Nanobody variants against cytidine deaminase

The target is cytidine deaminase: MNRQELITEALKARDMAYAPYSKFQVGAALLTKDGKVYRGCNIENAAYSMCNCAERTALFKAVSEGDTEFQMLAVAADTPGPVSPCGACRQVISELCTKDVIVVLTNLQGQIKEMTVEELLPGAFSSEDLHDERKL

The starting nanobody, numbered sequentially along its chain: EVQLLESGGGEVQPGGSLRLSCAASGFTVSDAILSWYRQAPGKQREWVSEIGSSLLLMYAESVKGRFTISRDNAKNTLYLQMSSLRAEDTAVYYCAKAEDILFIRQPAHWGQGTLVTVKP

Folding the sequences together gives this model.
């Protein structure tokens, strides 16, 4: 599974979004190290604290199935530039992904931002986590 | 109040250079994710470049190696140094700031734009 194929999976996931309140659909596709793909989409709730983003949906599905080793996460939405993960999703990505996992952010126009989890997250995490933990 | 004011646009020949500036007020540029976008006549607005709070620099594939994003924290200003300009770079250029709240996945604050024209 290459980057473009994973982006295609994220675009398919986006079509399944439950977003009646914002009307803003986001899709995600998570590639495990052993080649499995988990799709996620945003699932909104009238109580904002109960909304679940596409990235979290994909990550929670994988972990609940016993898959915890990941290599790439793609996220897609209809935005003028590649879509950004929200703050809550960044924290979940930081918790569940190793620093070297590749995050691929895209839009419907084919623009791509690609970075590692380490690069996605500001230095607000402990410097020990940024420097050593995931590369050992 | 967040305000963004672009300047530095103009006419250039192919192969020429320009530096765009975006003067910011109402926030500190070093604390923000800031971007350049552009919109050619009759086209959708498209992302050009981004500088994050951690100094990660990113570029659209069409401008890699030709454009450089930077900021001056003392002047609270974002820059786009454009070189090796081509006719396809003709557009209104906008600077943009990411919103700070959890549900915003795209810029919520935009400047008025500055026109760059690369003569055919």
């Amino acid at each position: 599974m290459n980057r473009q194929e994973l982006i295609t999976e994220a675009l398919k996931a986006r079509d399944m979004a439950y977003a009646p309140y914002s009307k803003f659909q986001v899709g995600a596709a998570l590639l495990t190290k052993d080649g499995k793909v988990y799709r996620g989409c945003n699932i909104e709730n009238a109580a904002y604290s109960m909304c679940n983003c596409a990235e979290r949906t994909a990550l929670f599905k994988a972990v609940s199935e016993g898959d915890t080793e990941f290599q790439m996460l793609a996220v897609a939405a209809d935005t003028p530039g590649p879509v950004s993960p929200c703050g809550a999703c960044r924290q979940v990505i930081s918790e569940l992904c190793t620093k070297d996992v590749i995050v691929v952010l895209t839009n419907l126009q084919g623009q791509i931002k690609e970075m590692t989890v380490e690069e996605l997250l500001p230095g607000a995490f402990s410097s020990e986590d940024l420097h050593d933990e995931r590369k050992l | 109040e967040v305000q963004l004011l672009e300047s530095g646009g103009g006419e250039v020949q192919p192969g020429g250079s320009l530096r765009l500036s975006c003067a910011a007020s109402g926030f500190t540029v070093s604390d923000a994710i800031l971007s350049w976008y552009r919109q050619a006549p009759g086209k959708q607005r498209e992302w050009v470049s981004e500088i994050g709070s951690s100094l990660l620099l990113m570029y659209a594939e069409s401008v890699k190696g030709r454009f450089t994003i930077s900021r001056d924290n003392a002047k609270n200003t974002l820059y786009l140094q454009m070189s090796s300009l081509r006719a396809e770079d003709t557009a209104v250029y906008y600077c943009a700031k990411a919103e700070d709240i959890l549900f915003i996945r795209q810029p919520a604050h935009w400047g008025q734009g500055t026109l760059v024209t690369v003569k055919p």

All structures here, and every gain, loss or tie, are computational estimates rather than measurements.

1. Q106D on the binder: predicted binding far down against the starting design, our first template (the best design so far). In CDR3, Q106 rests against target T79, while the aspartate variant cannot be placed reliably. A shorter, charged side chain may be costly to strip of water here. The template keeps glutamine.

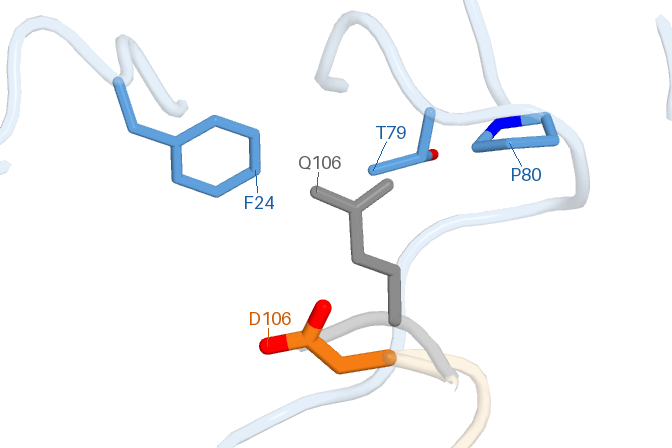
Q106D laid onto the earlier pose, with the old side chain gray, the new one orange, and target F24, T79 and P80 blue. Each close-up shows one of several predicted models, with close polar atoms joined by dashes; the text follows the consensus of the predictions, so the two can differ.

2. L102G is likely, relative to the template, detrimental to binding. This CDR3 leucine lies against target G87 and A88, and without it no dependable binding mode emerges. Glycine removes the side chain and loosens the backbone, either of which could explain the loss. Leucine stays.

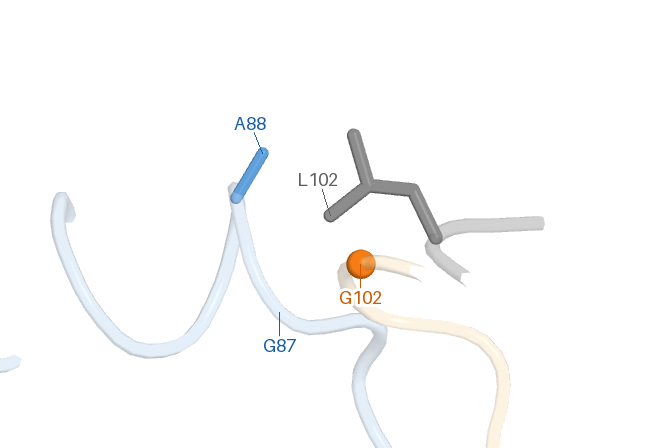
L102G laid onto the earlier pose, beside target G87 and A88.

3. Given E50Y, computed binding to the target drops sharply. Binder E50, in CDR2, forms a salt bridge with target K113, whereas the variant's position on the target is uncertain. Tyrosine is bulkier and uncharged, so losing the charge pair is a plausible cause. The template is unchanged.

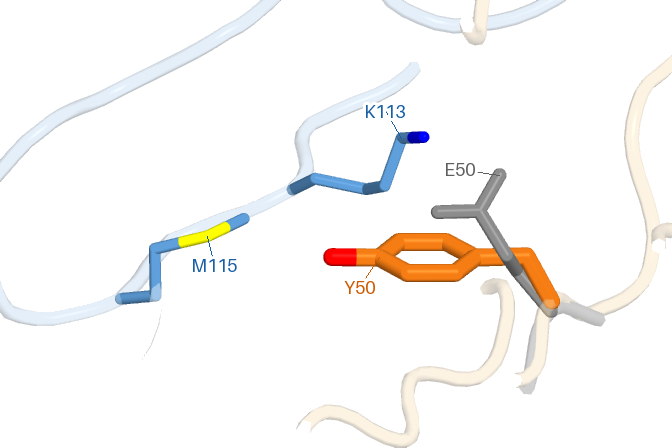
E50Y laid onto the earlier pose, near target K113 and M115.

4. If M58F is introduced, the predicted verdict for binding is improvement. Both side chains at this CDR2 position touch target K113 and M115, but the rigid ring may cover the lysine's hydrocarbon stem and the methionine better. Framework W47 gains a backbone hydrogen bond with target P80 and leaves K113. Binder Q44 loses its hydrogen bond to target Q109, and binder L56 its contact with target M115. M58F enters the template.

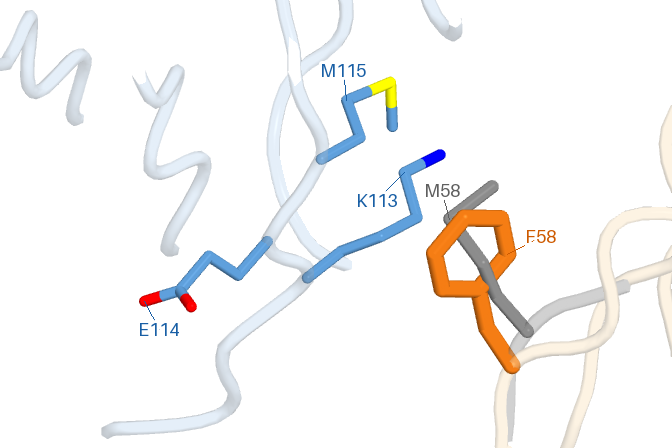
M58F with target K113, E114 and M115.

5. Next to the new template, the D100L variant is predicted to bind much worse. D100 in CDR3 has no lasting target contact. Leucine reaches target C86, but the binder shifts: its I104 meets target F24 and V83, its R105 leaves target F24 and V26, and its W47 loses the bond to target P80. Aspartate may help set the loop's shape, and it is retained.

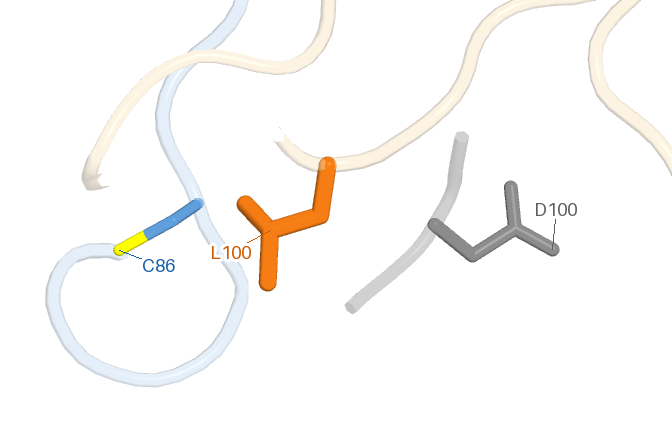
D100L beside target C86, with the old binder laid onto the new pose.

6. The binder is next modified through F103S, and its modelled affinity falls steeply. The CDR3 ring sits against target Y48 and C86 in the template, while the serine variant finds no convincing placement. Serine is probably too small to fill that space, so phenylalanine stays.

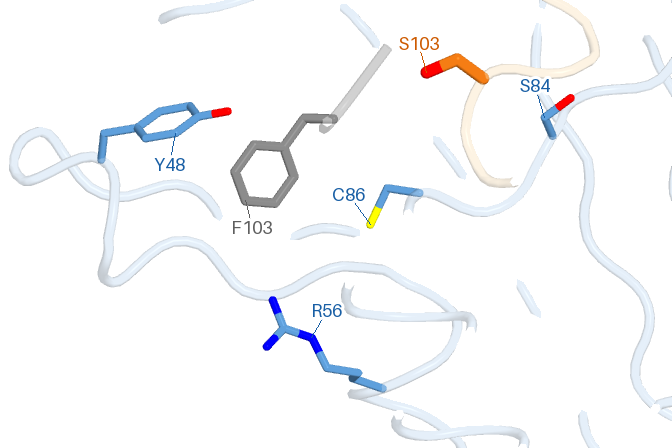
F103S laid onto the earlier pose, among target Y48, R56, S84 and C86.

7. F103L on the binder: predicted binding about flat against the template. Leucine holds neither of the ring's contacts, with target Y48 or C86, so the contacts do not explain the tie. Together with the previous step, it suggests that bulk matters more than aromaticity here. The template keeps F103.

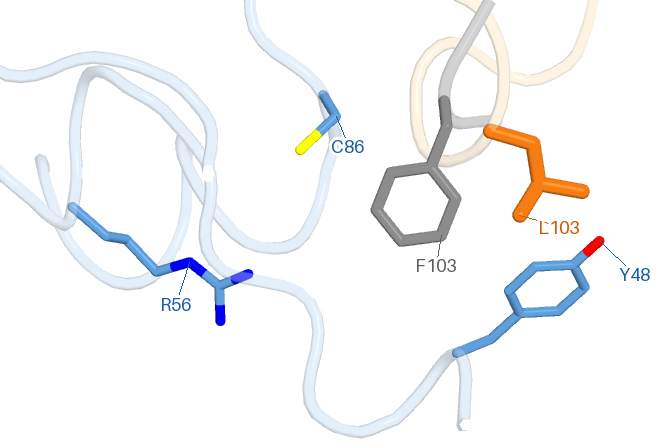
F103L with target Y48, R56 and C86.

8. F58P is expected to be highly detrimental to binding relative to the template. The ring covers target K113 and M115, and with proline the complex is no longer modelled with confidence. Proline removes that cover and lacks a backbone NH, so it may also distort CDR2. F58 remains.

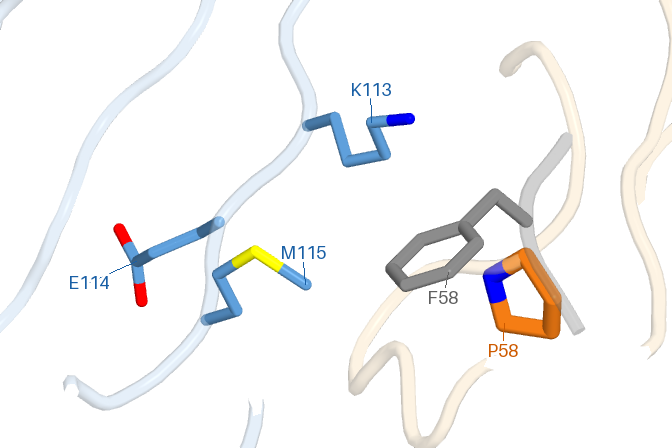
F58P with target K113, E114 and M115.

9. Given L102F, predicted binding stays roughly level. In this template, binder L102 makes a backbone hydrogen bond with target G87, while phenylalanine leans on neighbouring A88 instead. The position seems to accept either large hydrophobic residue more readily than glycine. The mutation is not carried forward.

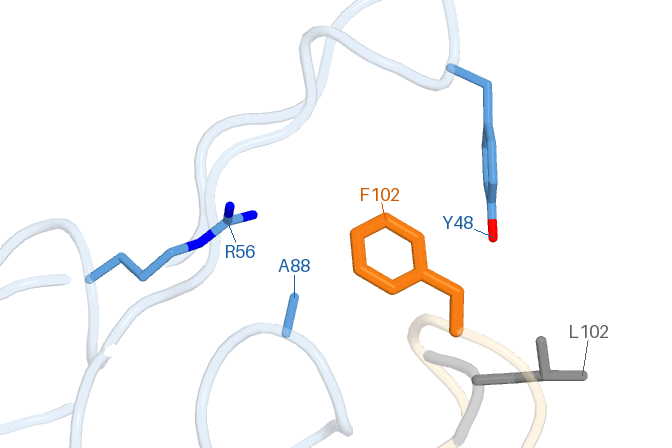
L102F with target Y48, R56 and A88.

10. If E50Y is introduced again, now alongside F58, the computed verdict is severe impairment. The salt bridge to target K113 is lost, and again no trustworthy pose results. The ring at binder position 58 apparently cannot make up for the missing charge, and E50 stays.

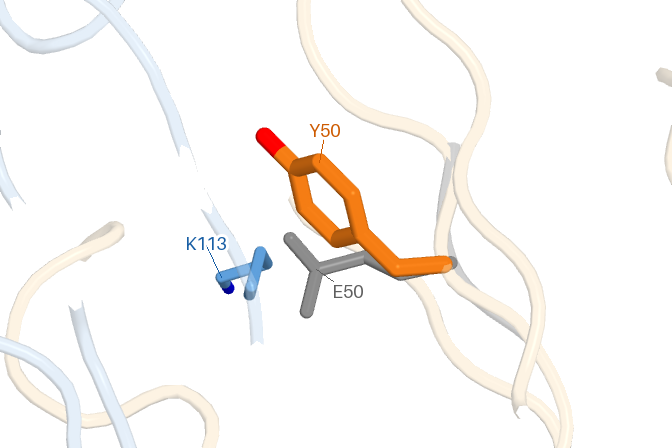
E50Y laid onto the earlier pose, beside target K113.

11. Next to the template, the I104Y variant is predicted to bind better. Isoleucine at this CDR3 position makes no persistent contact. Tyrosine nestles among target F24, V26, C53, E55, V83, S84 and P85, and hydrogen bonds to E55 and the backbone of A54. A ring with a polar tip seems well matched to this pocket, which offers both greasy walls and polar partners. The pose shifts: binder D100 reaches target C86, and binder F103 gains contact with target C51 and a backbone hydrogen bond with C86. Binder R105 gives up target F24 and V26, and binder Y37 leaves target G81. I104Y joins the template.

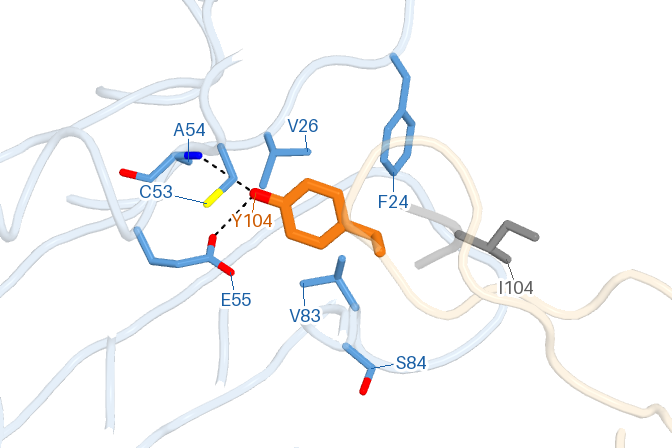
I104Y among target F24, V26, C53, A54, E55, V83 and S84.

12. With the binder modified through F103H, its modelled affinity holds about steady. Both rings touch target C51, C86 and C89, and the backbone bond with C86 persists. Histidine adds contact with target C53 and hydrogen bonds to R56 and the C51 backbone, while binder Y104 loses target S84. The new bonds may only repay the cost of burying a more polar ring. F103 is kept.

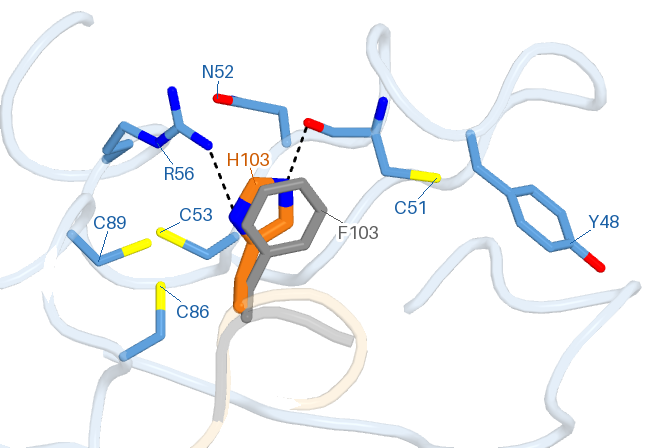
F103H among target C51, C53, R56, C86 and C89.

13. G52E on the binder: predicted binding up against the template. Glycine at this CDR2 position has no stable contact, whereas glutamate forms salt bridges with target R90 and K113. Another acid facing this basic patch, alongside binder E50, plausibly explains the gain. Binder Y37, L102 and P107 also pick up contacts with target G81, F24 and P80, respectively. G52E is carried forward.

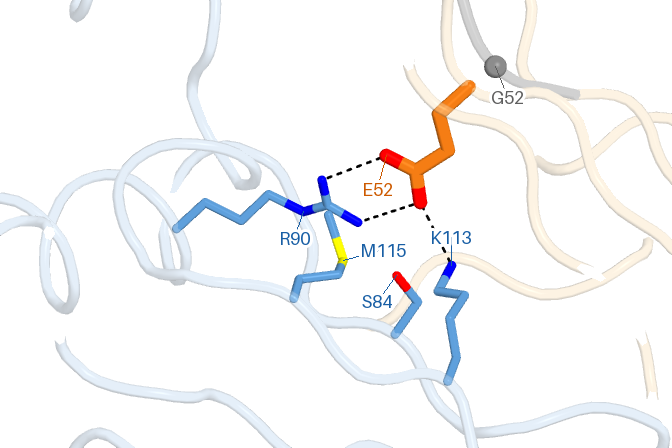
G52E with target S84, R90, K113 and M115.

14. Q106Y is likely detrimental to binding, relative to the updated template. Binder Q106 now lies against target F24, and tyrosine contacts T79 instead. Binder L102 trades target S22 and F24 for Y48, and binder Y104 loses target S84. The larger residue may disturb how CDR3 sits around target F24, so glutamine stays.

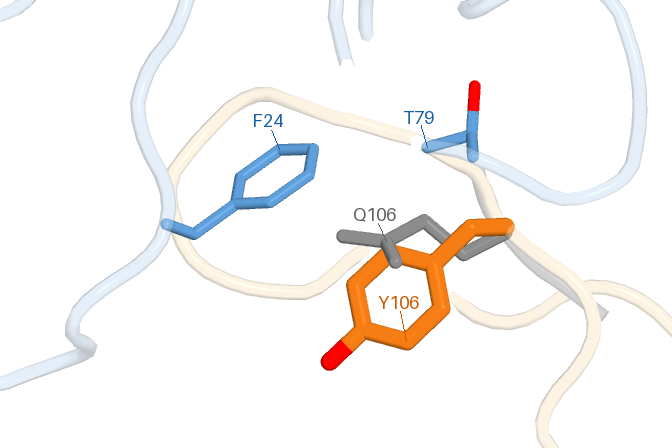
Q106Y with target F24 and T79.

15. Given D100Y, computed binding drops. Either residue touches target C86, but in the variant binder L102 loses target F24 and binder Q106 gains target T79. These modest changes do not clearly explain the loss. As with leucine, a bulkier, uncharged residue may support the loop less well. D100 is retained.

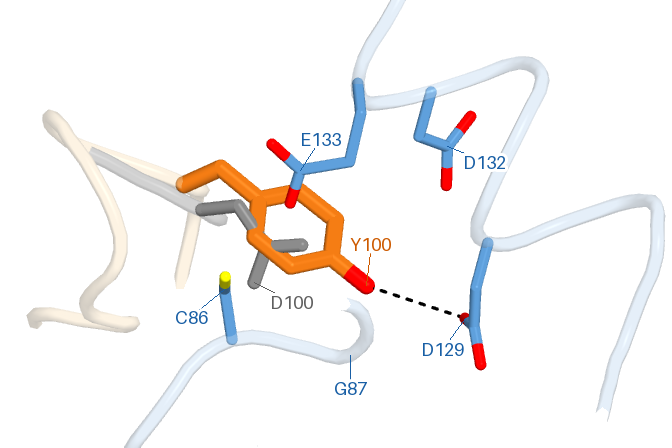
D100Y with target C86, G87, D129, D132 and E133.

The best design of the series is M58F/I104Y/G52E, predicted to bind far better than the start: EVQLLESGGGEVQPGGSLRLSCAASGFTVSDAILSWYRQAPGKQREWVSEIESSLLLFYAESVKGRFTISRDNAKNTLYLQMSSLRAEDTAVYYCAKAEDILFYRQPAHWGQGTLVTVKP

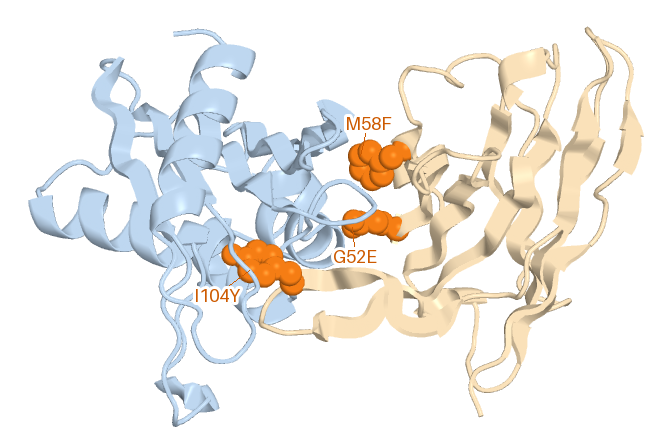
The final complex, with the target pale blue, the binder pale orange and the side chains that differ from the start as orange spheres.

Against this target, the predictions favor a binder anchored through both CDR2 and CDR3. In CDR2, they favor glutamates at 50 and 52 facing the basic patch of target K113 and R90, and phenylalanine at 58 over target K113 and M115. In CDR3, they favor tyrosine at 104, filling the pocket by target F24 and V83 and hydrogen bonding to E55. Framework Y37 and W47 add contacts around target P80 to P82, though neither is varied here.

Binder positions 102 and 103 appear to need bulk but allow a choice: leucine or phenylalanine at 102, and phenylalanine, leucine or histidine at 103. The predictions argue against glycine at 102, serine at 103, proline at 58 and tyrosine at 50. They also favor keeping binder D100 over leucine or tyrosine, and Q106 over aspartate or tyrosine, even though both make only modest contact with the target.